# Designing a nanobody against a DUF7662 domain-containing protein

Target, a DUF7662 domain-containing protein from unclassified Acidobacteriota: MTMPASSLFAMPAEFRSLYKYLHDRYADTVVLTFTEMEDLLGFALPDVARVEQAWWANADPDSPSPQSLSWMQADRTATPRLPAQVVVFERTSD

Starting nanobody, numbered sequentially along the chain: QVQLQESGGGLVEAGGSLRLSCLGSGLDFDLDWMGWFRQAPGKEREFVASIDDDDDTTNYADSVKGRFTISRDNAKNTVYLQMSSLKPEDTAVYYCAGLDGDYNRVWGQGTQVTVSS

Co-folded model of the target and the binder:
């Protein structure tokens, strides 16, 4: 059995609640405001998440950012809409 | 209406131990995820530890790993945080928190832990 590369990295403990939420959604498209995301996490997003697209990058499986493990291991990619302060999580193909 | 109540906080010397308890109550009590957060004066609230409902999977912030243990007793609707090898930087208000089946967040009122050097 061959595991996906992203599953070889430990999900950071503080992002597990976001992972569980996204994993449990049936919808192909999940939209969260940054406030809703903070409610799920229990802590505030870093300031950089509110202004920089790069914080939300769907990281290379060989060098994933800690936060991206939470949505990528739930088989989703993130696309932020920074002016609206929302993020869209789309189910990956496959 | 789910309610969470923390207890067990207090003043302790560095190197000491405390056990925090979080008692859950409410007509429809059913939390899939429970955990502890803490907030020191002037700082952002941060994650400490969590325990999932499924296989009781536990998760810890790097700063407490090896020193703190989360556990729960479903018969008592209680989650515990056993804190050992306490350091002055562990001083904070500790909050119990949960997520219900609809992913609504529930917070306790907090309990103060003060670690003196």

All structures and binding outcomes here are computed predictions, not measurements.

## Variant 1

Y103L + R105T is expected to hurt badly. In the starting CDR3, Y103 lies against target K20, Y21, D24 and L40, hydrogen-bonding to D24 and the K20 backbone, while R105 bonds to the backbone of target D39 and L40. The shorter replacements probably cannot sustain these bonds, and no reliable pose emerges.

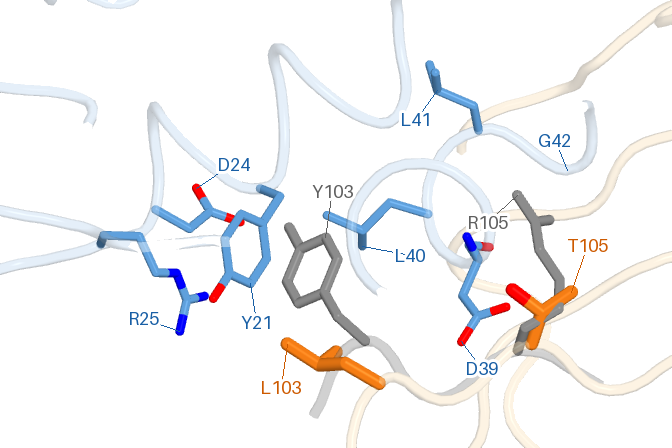
Y103L + R105T overlaid on the earlier pose, with old side chains gray, new ones orange and target residues, including Y21, D24 and L40, blue. Here and below, any dashes link polar atoms that lie close in one sampled model; some don't hold up in repeat predictions, and the text doesn't count them.

## Variant 2

With N59Y + Y103M, predicted affinity falls sharply. In CDR2, Y59 keeps the contact with target A13 and adds a hydrogen bond to R16. M103 retains only target Y21 and L40, so the loss of tyrosine's ring and hydrogen bonds may outweigh that gain.

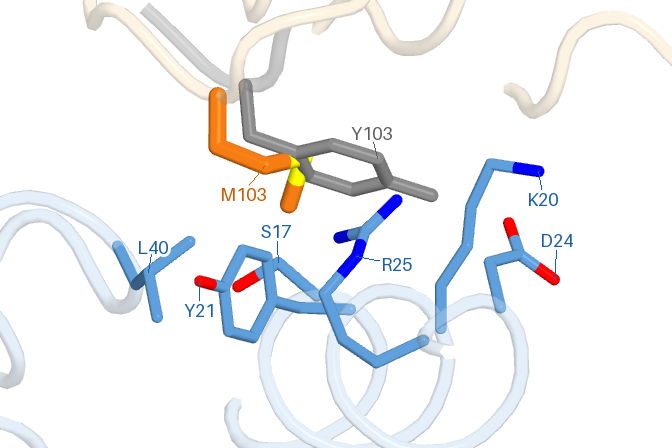
Y103M near target K20, Y21, D24 and L40.

## Variant 3

D54E + L99I makes the modelled interface deteriorate severely. CDR2's D54 only grazes target K20, and CDR3's L99 only grazes S17 and L40. Such light contacts do not explain why these conservative mutations leave no dependable pose.

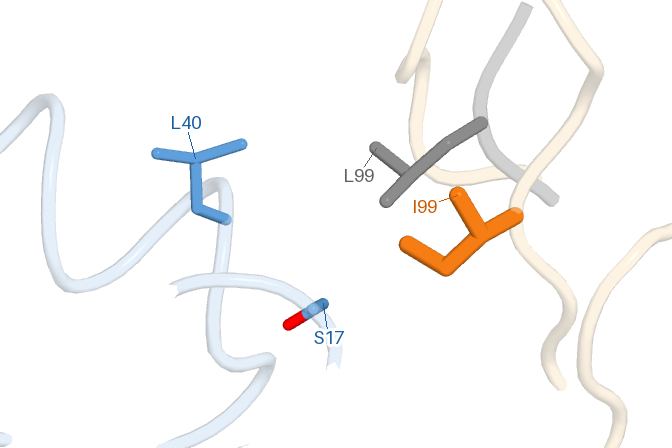
L99I beside target S17 and L40.

## Variant 4

Predicted affinity rises with N59G + Y103F, which becomes the working design. G59 merely brushes target A13, where asparagine packed. F103 gives up the hydrogen bonds and the D24 contact but stays against target K20, Y21 and L40, suggesting that the ring does much of the work. Neither mutation can be credited alone.

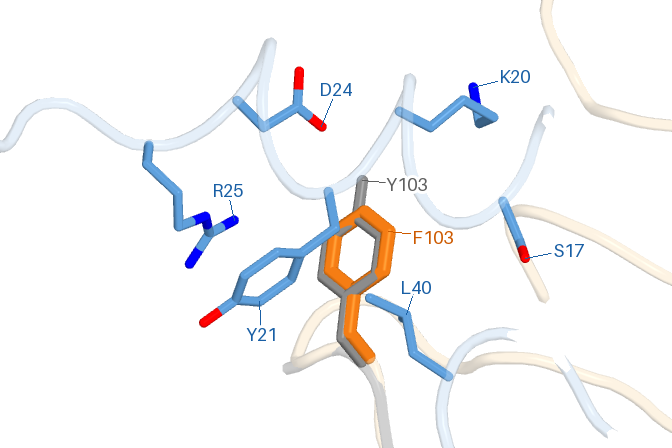
Y103F among target K20, Y21, D24 and L40.

## Variant 5

S50W + D54N, both in CDR2, is expected to hurt greatly. In the working design, S50 skims target A13 and D54 now forms a salt bridge with R16. Neither replacement holds a steady contact, and the pose shifts, perhaps through added bulk, lost charge or both.

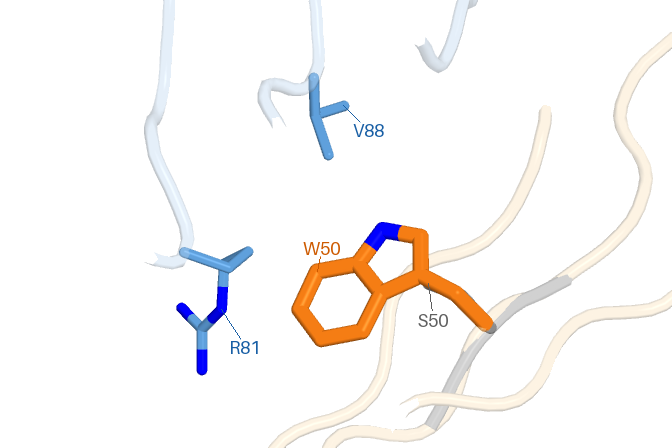
S50W near target R81 and V88, with the old binder overlaid on the new pose.

## Variant 6

The modelled interface deteriorates sharply with G59I + F103L, and no pose is trustworthy. Isoleucine adds a branched side chain beside target A13, while leucine removes the ring lying on K20, Y21 and L40. As variant 1 also hints, hydrophobicity alone may be insufficient at 103.

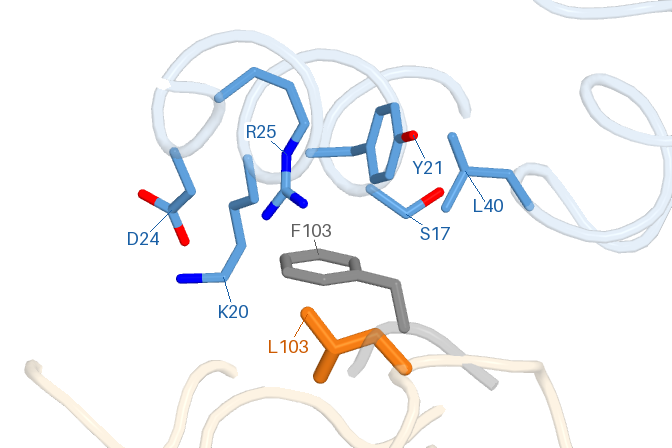
F103L overlaid on the earlier pose, near target K20, Y21 and L40.

## Variant 7

For W33A + R105D, predicted affinity falls steeply. Alanine removes the CDR1 ring that packs against target S17. Aspartate cannot donate R105's hydrogen bonds to the backbone of target D39, L40 and L41, and could repel D39. The variant has no convincing pose.

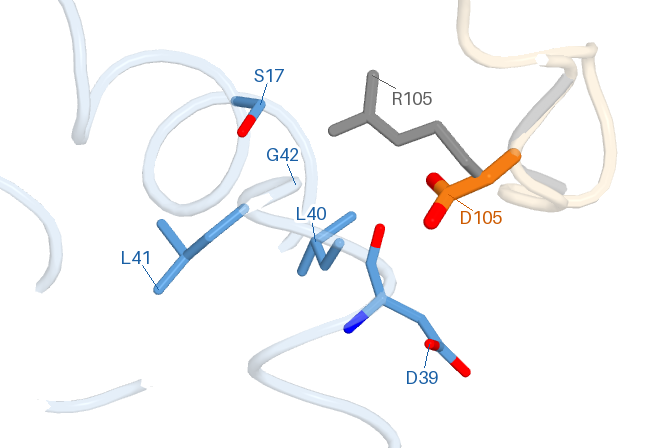
R105D overlaid on the earlier pose, near target D39, L40 and L41.

## Variant 8

D32G + F103Y is expected to help, and this becomes the working design, with G59 retained. The restored tyrosine regains its hydrogen bonds to target D24 and the K20 backbone. In CDR1, position 32 only brushes target K20 before and after. The bonds are a plausible benefit, but variant 4 improved without them, and G32 may also contribute.

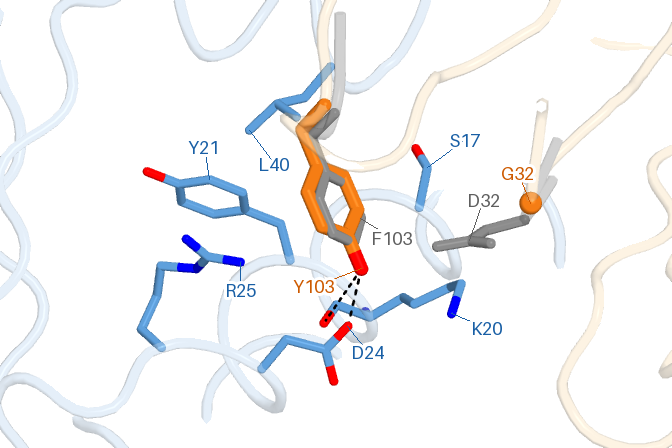
D32G + F103Y near target K20, Y21 and D24.

## Variant 9

G59M + R105W causes the modelled interface to deteriorate badly, leaving no reliable pose. Methionine adds bulk beside target A13. Tryptophan probably cannot reproduce arginine's flexible reach to the backbone of target D39 and L40.

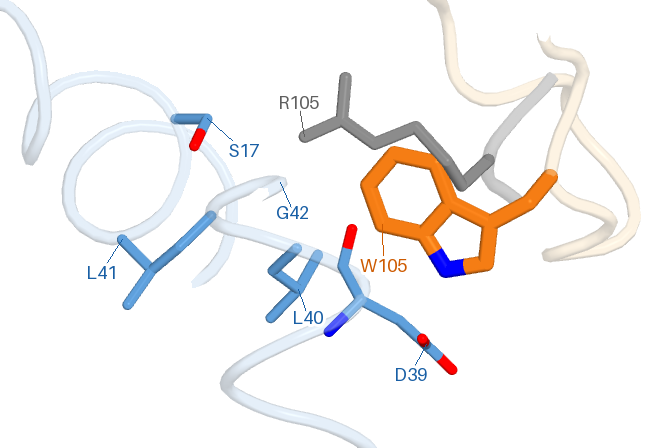
R105W overlaid on the earlier pose, near target D39 and L40.

## Variant 10

Predicted affinity falls with D53G + R105K. In CDR2, G53 loses the salt bridge to target K20; binder D52 takes it over, but D54 releases target R16. K105 packs against target L40 and bonds to its backbone, yet misses D39. Keeping the positive charge may only partly replace arginine's forked hydrogen-bonding group.

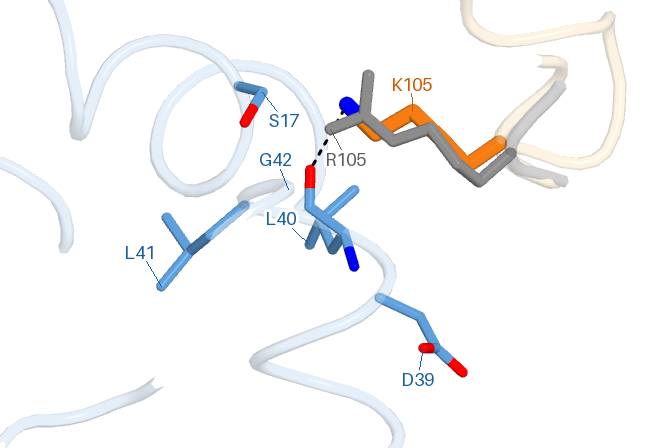
R105K beside target D39 and L40.

## Variant 11

D52S + L99G is expected to hurt severely. CDR2's D52 forms a salt bridge with target R16 and rests against K20, while L99 lightly touches target S17, D39 and L40. No credible pose remains, possibly because serine lacks the charge or glycine loosens CDR3.

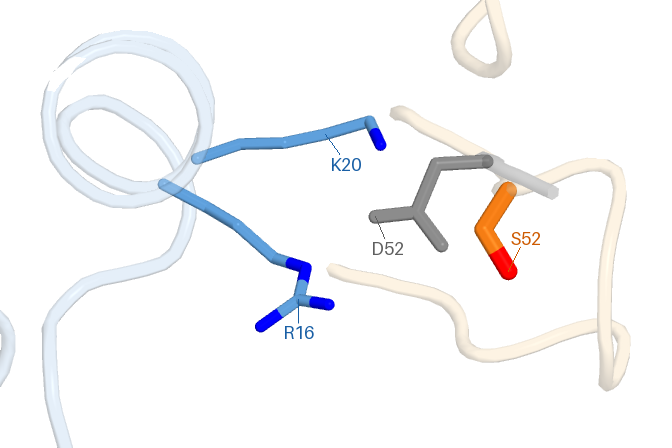
D52S overlaid on the earlier pose, near target R16 and K20.

## Variant 12

D28S + T57S leaves predicted affinity about the same and is not carried forward. Position 28 in CDR1 has no steady target contact either way. In CDR2, S57 loses threonine's packing against target R16, and D54's salt bridge to R16 also disappears. Both contacts appear dispensable here.

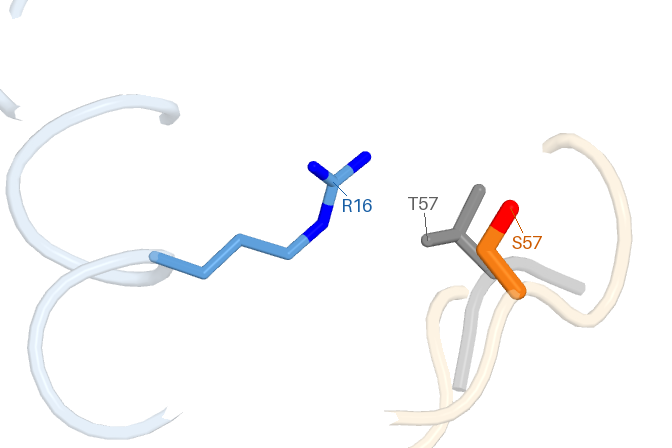
T57S near target R16.

## Variant 13

With L99F + R105Y, the modelled interface deteriorates greatly. F99 expands onto target K20, Y21 and L40, while binder D52 and Y103 lose their hold on K20, suggesting competition for space. Y105 packs against target D39 and L40 but keeps only the L40 backbone bond.

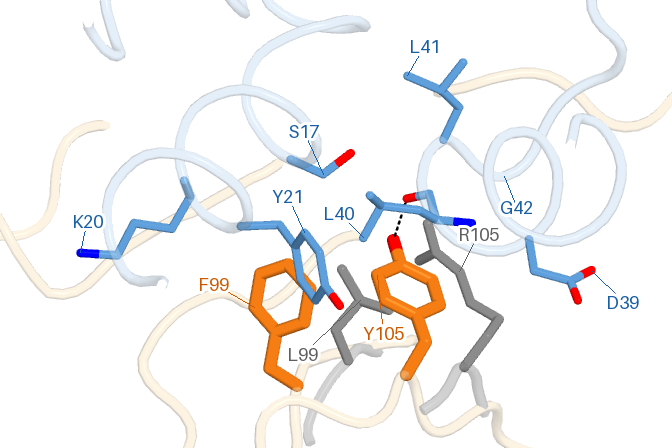
L99F + R105Y near target K20, Y21, D39 and L40.

## Variant 14

W33P + G59N is expected to hurt badly, and no pose is dependable. Proline removes the packing against target S17 and may distort CDR1. Asparagine beside target A13 was tolerated in the starting design, so W33P is the likelier cause.

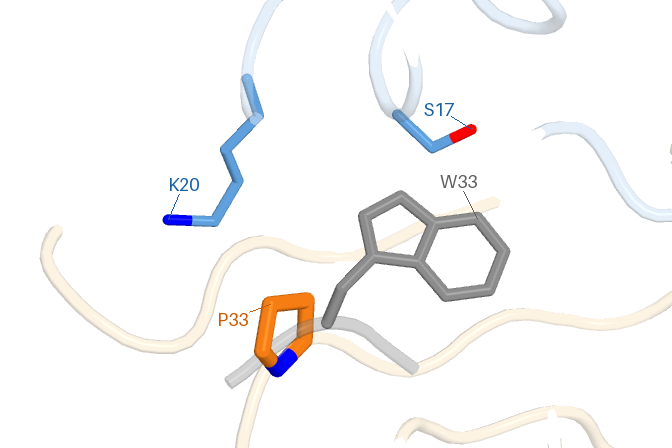
W33P overlaid on the earlier pose, near target S17 and K20.

## Variant 15

Predicted affinity falls sharply for D54M + Y103H. M54 trades the salt bridge with target R16 for glancing contacts with R16, Y19, K20 and H23. H103 keeps target Y21 and bonds to R25 but leaves K20, D24 and L40, while binder R105 gains packing against target D39. The smaller, more polar ring seems a poor substitute.

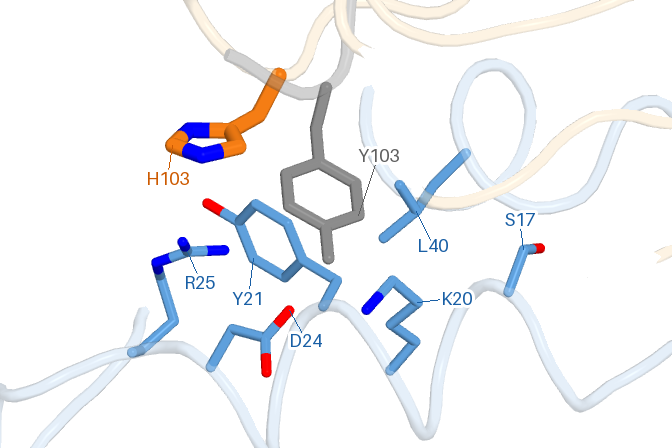
Y103H near target Y21, D24 and R25.

## Variant 16

L99F + Y103W leaves the modelled interface essentially unchanged, so the working design stays. F99 now packs against target S17 and L40. W103 covers target K20, Y21 and L40 without tyrosine's hydrogen bonds, again suggesting that ring packing matters most. Phenylalanine can evidently fit at 99, so its cost in variant 13, if any, probably depends on its neighbors.

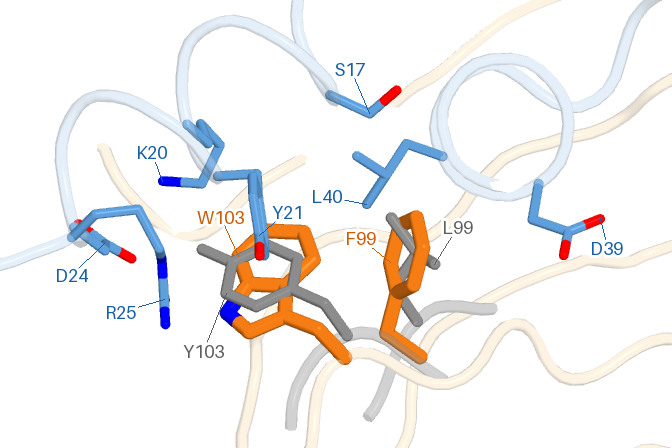
L99F + Y103W near target S17, K20, Y21 and L40.

## Variant 17

D53W + Y103G is expected to hurt greatly. W53 loses the salt bridge to target K20, and G103 only skims target Y21, R25 and L40. Binder D52 picks up K20, and L99 and R105 engage target S17, but D54 releases R16. This rearrangement apparently cannot replace the missing ring and charge.

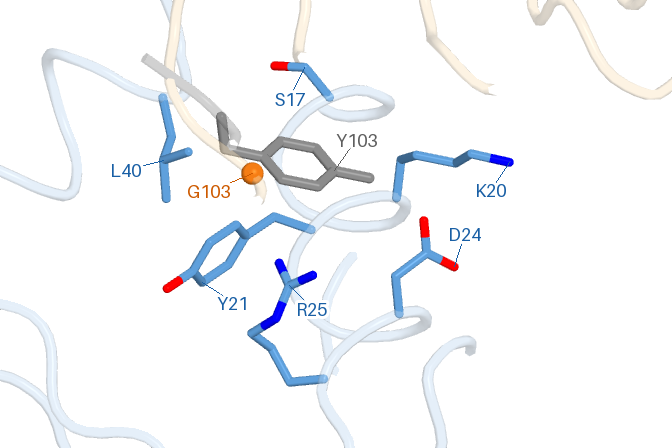
Y103G near target Y21, R25 and L40.

## Variant 18

With G32V + L99W, predicted affinity falls steeply. V32 still only brushes target K20, whereas W99 spreads across target S17, K20, Y21 and L40. Binder D52 moves its packing from K20 to R16, D54 loses its R16 salt bridge, and Y103 loses its K20 backbone bond. As in variant 13, a ring reaching K20 from 99 seems to displace better contacts.

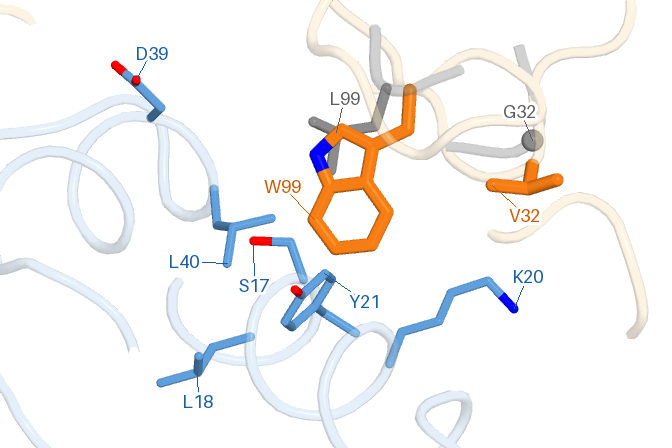
G32V + L99W near target S17, K20, Y21 and L40.

## What this target wants from a binder

The best design is variant 8, which carries D32G + N59G relative to the start and has a higher predicted affinity and a confidently modelled interface.

Final sequence: QVQLQESGGGLVEAGGSLRLSCLGSGLDFDLGWMGWFRQAPGKEREFVASIDDDDDTTGYADSVKGRFTISRDNAKNTVYLQMSSLKPEDTAVYYCAGLDGDYNRVWGQGTQVTVSS

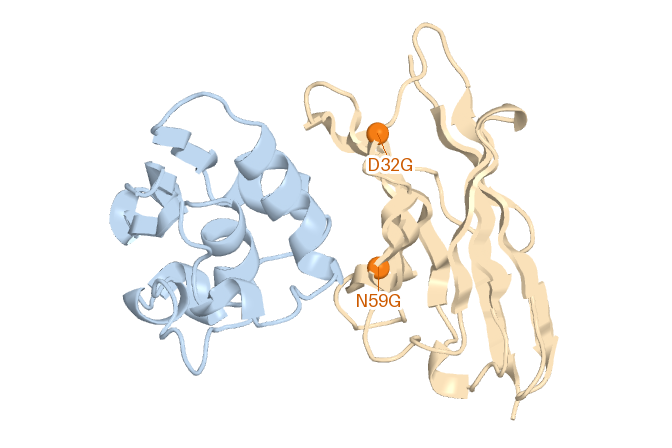
The final complex, with the target pale blue, the binder pale orange and the changed positions shown as orange spheres.

The predictions favor a large aromatic residue at binder position 103, covering target K20, Y21 and L40. Tyrosine adds hydrogen bonds, though phenylalanine and tryptophan also appear in well-tolerated variants. They favor arginine at 105 to reach the backbone of target D39 and L40, tryptophan at 33 against target S17, and aspartates at 52, 53 and 54 facing the positive charges of target R16 and K20. Glycines at 32 and 59 accompany the improvements, although the contacts do not explain why.

The framework, never mutated here, completes the modelled interface. Binder F47 packs against target A13, E14 and F43, F37 against L41 and G42, and W107 against G42, while R45 bonds to the G42 backbone.

The predictions argue against small or aliphatic residues or histidine at 103, replacing W33 or R105, stripping CDR2 of its negative charge, and adding bulk at 99 that crowds target K20. Because every variant pairs mutations, these individual preferences remain inferences.